Researcher: The target is alpha-acetolactate decarboxylase from Flavobacterium cyanobacteriorum: MKNVMWGGRLEGTIDLDTIADREHLYGLGPVEGLRGEVIVVDGKAYKSAVVSATAMTIEETFRIKAPFFVHAWVRQWKEYRLPATVKTMRSLEAYLDSLAANVDKPFVFRMAGIVNEASVHVVNLPEGATVSSPAEAHRGQVSYAASRKPAEIIGFFSRNHQSVFTHHDTYMHLHLITADKTLMGHLDSISFSPDTMKLFLPVN

The starting binder is an antibody Fv: VH: QVQLVQSGAEVKKPGESVKVSCKASGYTFTDYNMHWVRQAPGQGLEWMGWIRLKFGRTQYNEKFKGRVTITADKSTSTAYMELSSLRSEDTAVYYCARLSDWGAYWGQGTTVTVSS VL: DIQMTQSPSSLSASVGDRVTITCKASQNVYFFLAWYQQKPGKAPKLLISSTSFLQSGVPSRFSGSGSGTDFTLTISSLQPEDFATYFCQQSYSTPWTFGQGTKVEIK

Where does it sit?

Modeller: Mostly on loops. Structures and binding outcomes here are all computed, not measured. H: and L: mark the heavy and light chains, each numbered sequentially; unprefixed residues are the target's. The heavy chain meets R159 to Y171 and a helix carrying E93 and D97. The light chain covers W6 to E11, D104 to P106, N160 and H161.

Researcher: What happens to binding with H:N33T, H:W102Y and L:T94S together?

Modeller: It is predicted to weaken. In the parent sequence, H:N33 hydrogen-bonds to Y171 and the R159 backbone, H:W102 to the S163 backbone, and L:T94 to D104. The candidate has no reliable pose, and the mutations' effects cannot be separated.

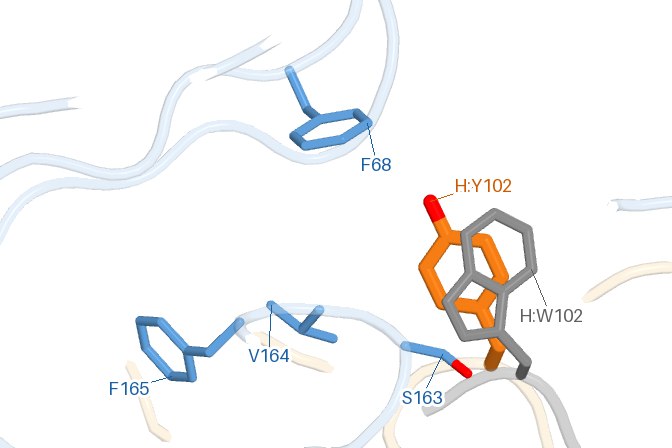
H:W102Y near S163, V164 and F165, with the old side chain gray, the new one orange and target residues blue. Here and below, any dashes link polar atoms that lie close in one sampled model; some don't hold up in repeat predictions, and the text doesn't count them.

Researcher: For H:W102Y alone, which way does binding move?

Modeller: Downward, in the prediction. This CDR-H3 tryptophan both packs and hydrogen-bonds at S163. Tyrosine's smaller ring and differently placed donor may not do both, though the pose is too uncertain to tell.

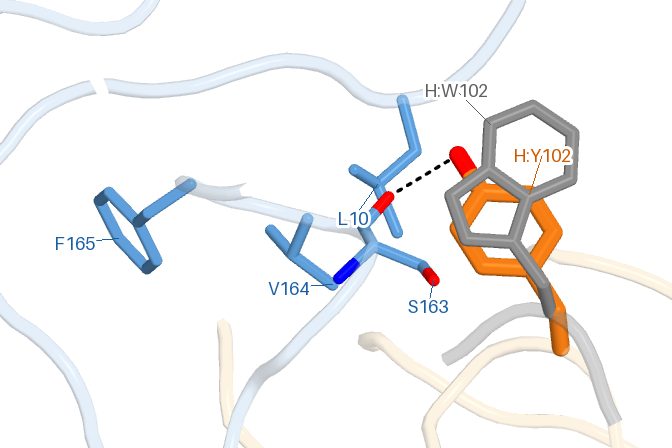
H:W102Y with L10, S163, V164 and F165.

Researcher: Is H:R52F a better binder than the parent sequence?

Modeller: No, it is expected to be poorer. In CDR-H2, H:R52 forms a salt bridge with D97 but also lies against the like-charged R159. Phenylalanine removes both attraction and repulsion, and its rigid ring may fit badly. No dependable pose emerges.

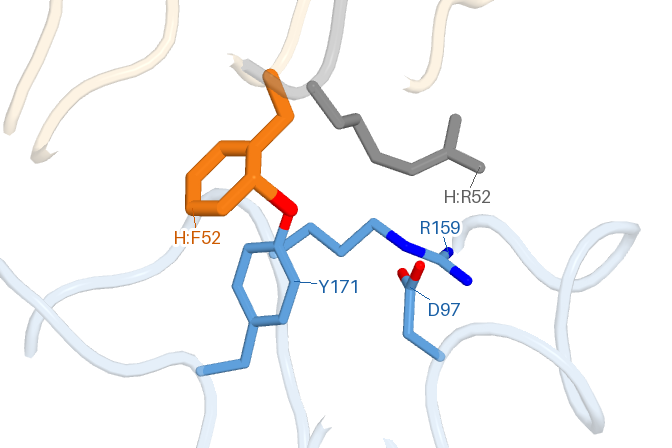
H:R52F with D97, R159 and Y171.

Researcher: Do H:N33K, L:S93Y and L:W96Y raise, lower or preserve binding?

Modeller: They lower predicted binding sharply. The original residues hydrogen-bond to R159 and Y171, hydrogen-bond to D104, and pack against N160, respectively. Lysine near R159 could be repelled, but the pose is unresolved and any of these mutations could contribute.

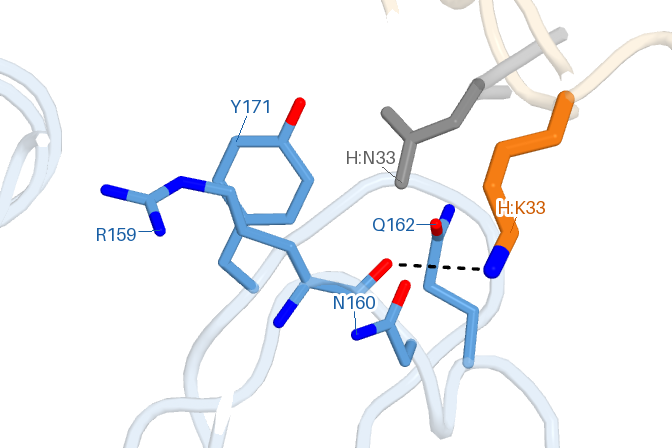
H:N33K with R159, N160, Q162 and Y171.

Researcher: What if we go with H:D101N, L:Y30G and L:S93L?

Modeller: Modelled binding gets much weaker. Asparagine removes the charge from H:D101, which hydrogen-bonds to H161. Glycine removes the ring resting on W6, and leucine lacks serine's hydroxyl for D104. Without a trustworthy pose, I cannot rank those losses.

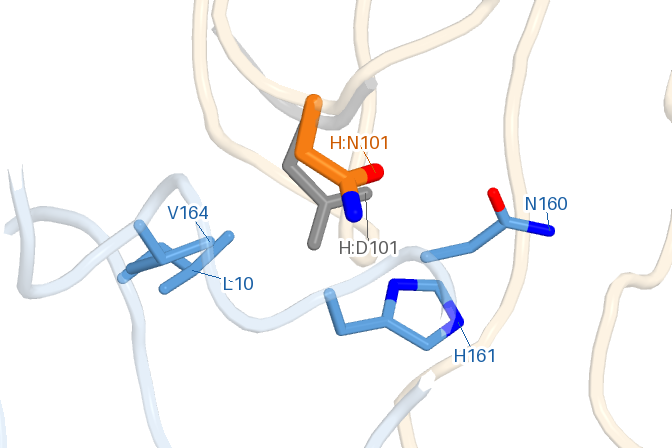
H:D101N, laid onto the parent sequence's pose, with L10, N160, H161 and V164.

Researcher: Which direction do H:R52L, L:S91G and L:S93I take it?

Modeller: Upward: predicted binding improves, and this becomes the parent sequence. H:L52 gives up the D97 salt bridge but still packs against R159, now without like charge. In CDR-L3, L:G91 bonds through its backbone to N160, where serine bonded to H161. L:I93 trades its D104 hydrogen bond for packing on D104 and K105.

The pose shifts, bringing H:S100 against H161 and giving H:D101 a backbone-to-backbone bond with it, while H:W102 loses its S163 bond. The gain belongs to the combination.

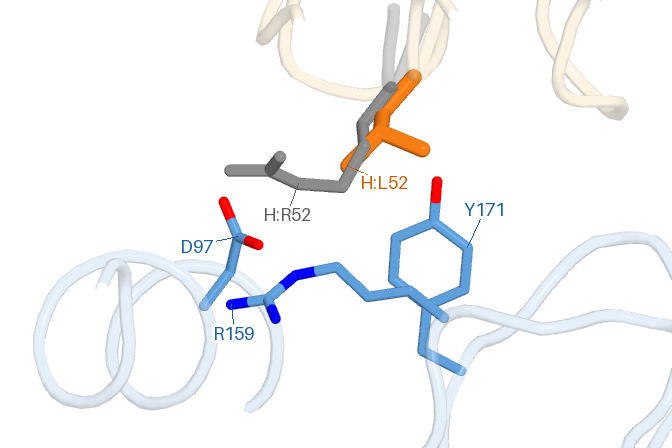
H:R52L with D97, R159 and Y171.

Researcher: Does L:T94S on its own beat that parent sequence?

Modeller: Yes, it is computed to bind better, and it is carried forward too. Serine keeps the hydrogen bond to D104. Elsewhere, L:F31 gains L10, L:F32 gains V164 and L:S56 bonds to the S132 backbone, while L:W96 leaves Q162. Dropping the methyl may let the light chain settle, though the local contact doesn't explain the gain.

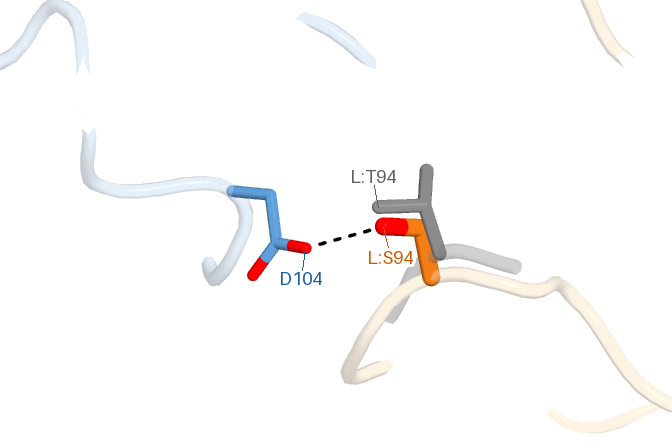
L:T94S with D104.

Researcher: Do H:D31F, H:L99F and L:F53I raise binding, lower it or leave it alone?

Modeller: They lower it greatly in the model. H:F31 removes a like-charge pairing with D169 and makes a backbone bond to Q162, but no longer touches H168. H:F99 loses leucine's contact with Q162, and L:I53 loses phenylalanine's with F165. The pose shifts and H:D101's backbone bond to H161 breaks, so any relief near D169 seems outweighed.

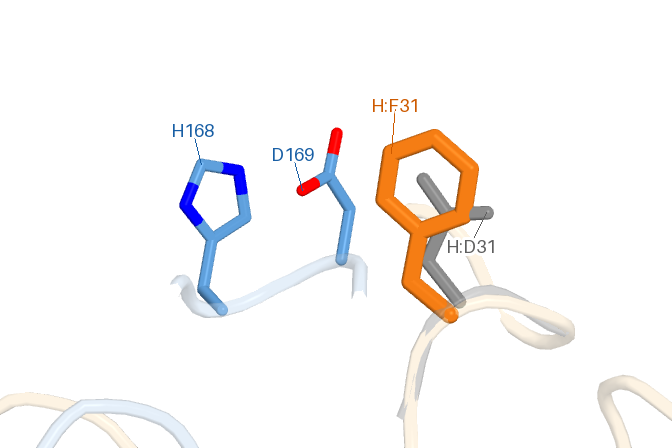
H:D31F with H168 and D169.

Researcher: What happens with just H:N33T?

Modeller: Predicted binding gets far weaker. Threonine in CDR-H1 still bonds to the R159 backbone but loses Y171, and CDR-H3 contacts with H161 and Q162 go too. Asparagine's longer amide apparently bridges partners that a short hydroxyl cannot.

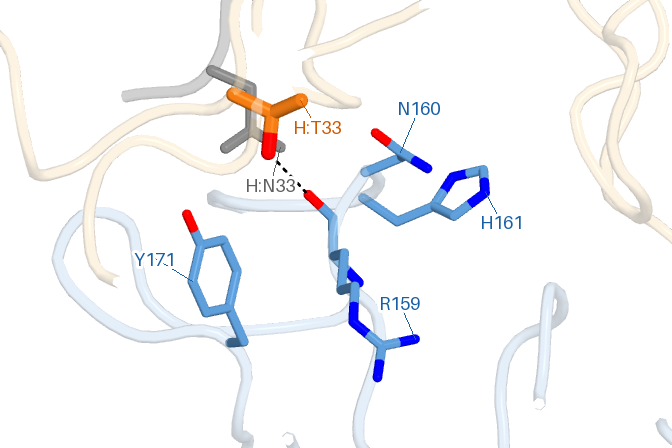
H:N33T with R159, N160, H161 and Y171.

Researcher: And the direction for H:D31T, L:S50D and L:Y92F?

Modeller: Steeply downward, by prediction. H:T31 only grazes H168 and D169, where aspartate packed. L:F92 keeps tyrosine's contacts with K105 and P106. L:D50 leaves F165 for S163 and the V164 backbone, and both H:D101 and H:W102 lose F165 as well. A charge beside that ring may be disruptive, but this candidate doesn't isolate it.

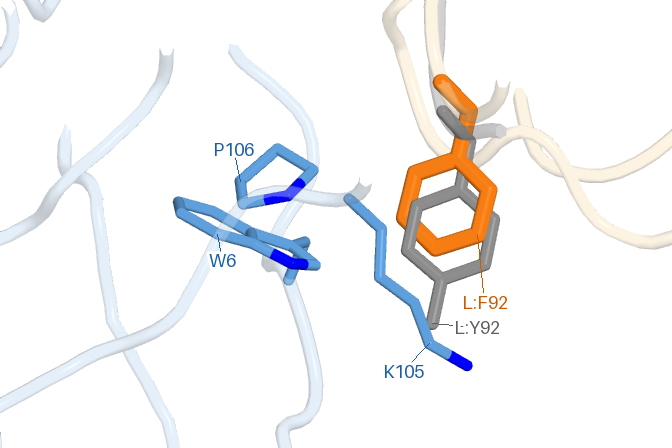
L:Y92F with W6, K105 and P106.

Researcher: Is the version with H:S100T, L:Y30K and L:Y92W a better binder?

Modeller: No, it is predicted to be much poorer. H:T100 moves from H161 to Q162. L:K30 keeps W6 but loses M5, while L:W92 adds W6 to its K105 and P106 contacts. The pose shifts and H:D101 loses its hold on H161 and Q162, which the larger ring's extra packing apparently cannot repay.

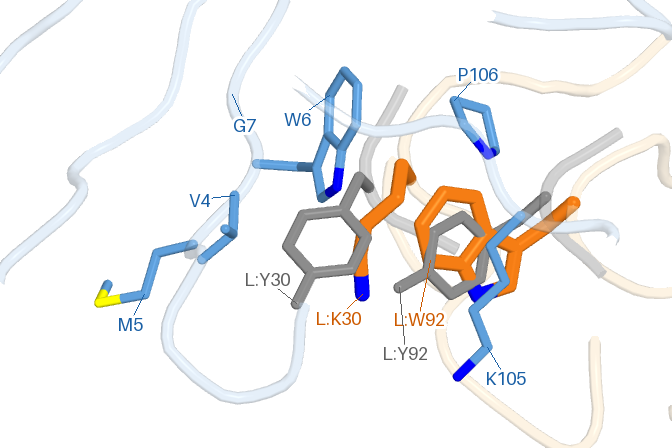
L:Y92W and L:Y30K with M5, W6, K105 and P106.

Researcher: Does L:Y92P raise, lower or preserve binding?

Modeller: It lowers expected binding substantially. Tyrosine lies against K105 and P106. Proline removes that broad surface and restricts the backbone next to L:G91. Either could matter, as the candidate cannot be placed with confidence.

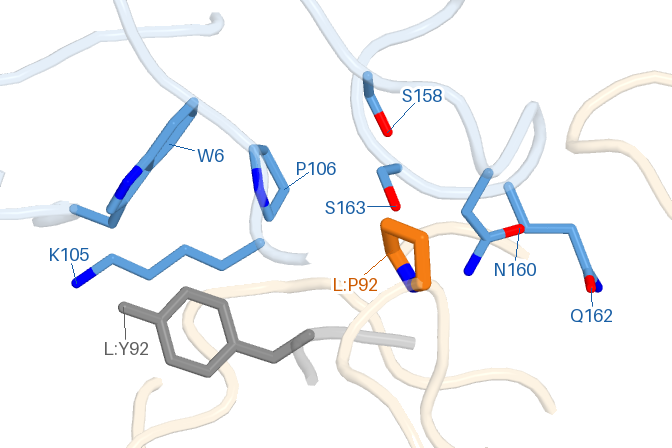
L:Y92P, laid onto the parent sequence's pose, with W6, K105, P106 and N160.

Researcher: What does L:F53M do?

Modeller: Modelled binding gets much weaker. The CDR-L2 phenylalanine packs against F165, whereas methionine finds no stable partner. L:S50 also loses F165, and L:S56 its packing on S132. Isoleucine lost the F165 contact too, suggesting that this spot needs a ring and not just hydrophobicity.

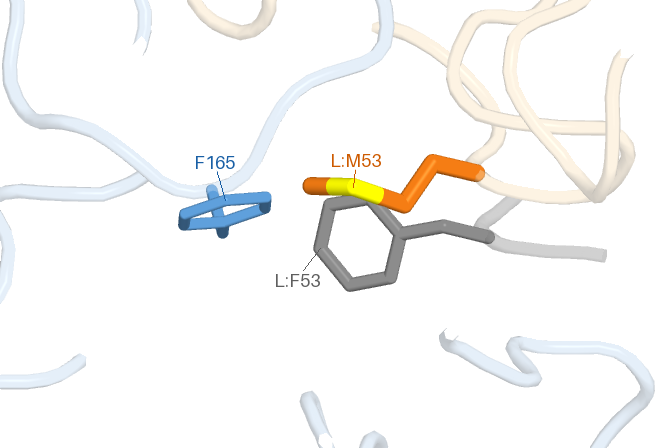
L:F53M with F165.

Researcher: Which way does H:S100H send binding?

Modeller: Downward, in the prediction. Serine sits against H161; histidine instead reaches Q162, S163 and H168, hydrogen-bonding to S163. Yet the pose shifts and H:D101 loses Q162 and its backbone-to-backbone bond with H161, though it contacts H161 in other ways. The threonine candidate shifted similarly, so extra bulk here probably displaces the loop.

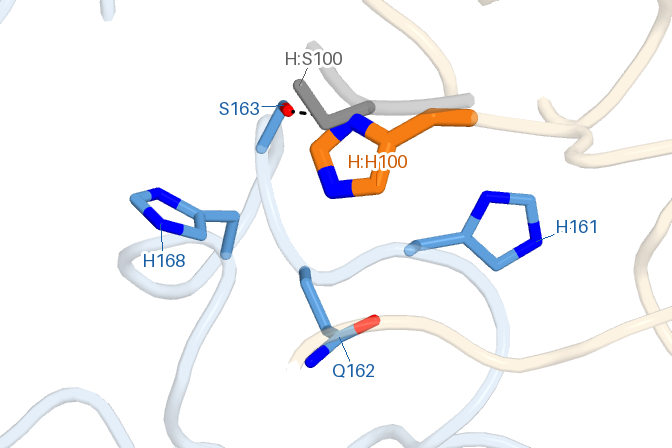
H:S100H with H161, Q162, S163 and H168.

Researcher: Is L:G91S, restoring the starting serine, better than the parent sequence?

Modeller: No, it is computed to be far poorer. Serine keeps the backbone bond to N160 and adds one to H161. But the pose shifts: H:W102 bonds to S163 as it did originally, while H:L99 loses Q162, H:S100 loses H161, and H:D101's backbone bond to H161 breaks. Glycine's small size or flexibility seems to permit the preferred CDR-H3 arrangement.

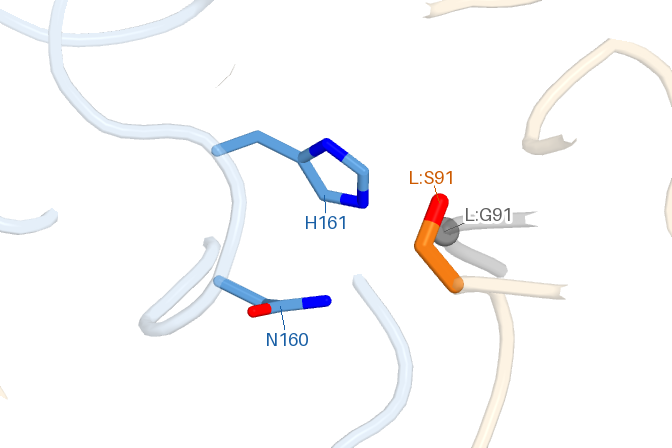
L:G91S with N160 and H161.

Researcher: Which design is best overall?

Modeller: The one carrying H:R52L, L:S91G, L:S93I and L:T94S. It is predicted to bind far better than the start, with moderate confidence in its interface: VH: QVQLVQSGAEVKKPGESVKVSCKASGYTFTDYNMHWVRQAPGQGLEWMGWILLKFGRTQYNEKFKGRVTITADKSTSTAYMELSSLRSEDTAVYYCARLSDWGAYWGQGTTVTVSS VL: DIQMTQSPSSLSASVGDRVTITCKASQNVYFFLAWYQQKPGKAPKLLISSTSFLQSGVPSRFSGSGSGTDFTLTISSLQPEDFATYFCQQGYISPWTFGQGTKVEIK

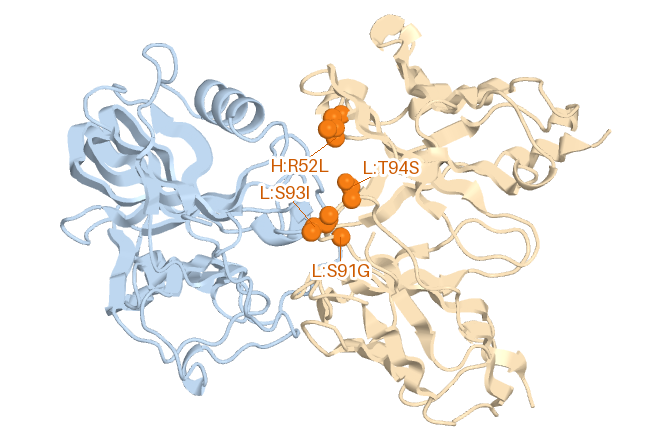
The whole final complex, target pale blue and binder pale orange, with side chains that differ from the start as orange spheres.

Researcher: So what does this target want from a binder?

Modeller: The predictions favor a close fit along R159 to F165. That means an amide at H:33 bridging R159 and Y171, glycine at L:91 and a small serine at H:100. H:D101 then follows the target backbone from H161 to F165, with H:W102 and an aromatic L:F53 against F165.

They also favor a ring at L:92 over K105 and P106, and serine at L:94 for D104. Leucine at H:52 and isoleucine at L:93 are supported only in combination. H:K54 and H:R57 pair with the helix's E93 and D97, and H:F55 packs there, though none is varied.

They disfavor shortening H:N33, enlarging H:S100 or L:G91, and removing the rings at L:53 or L:92. An added contact is not expected to help if it pulls CDR-H3 out of register with H161 and Q162.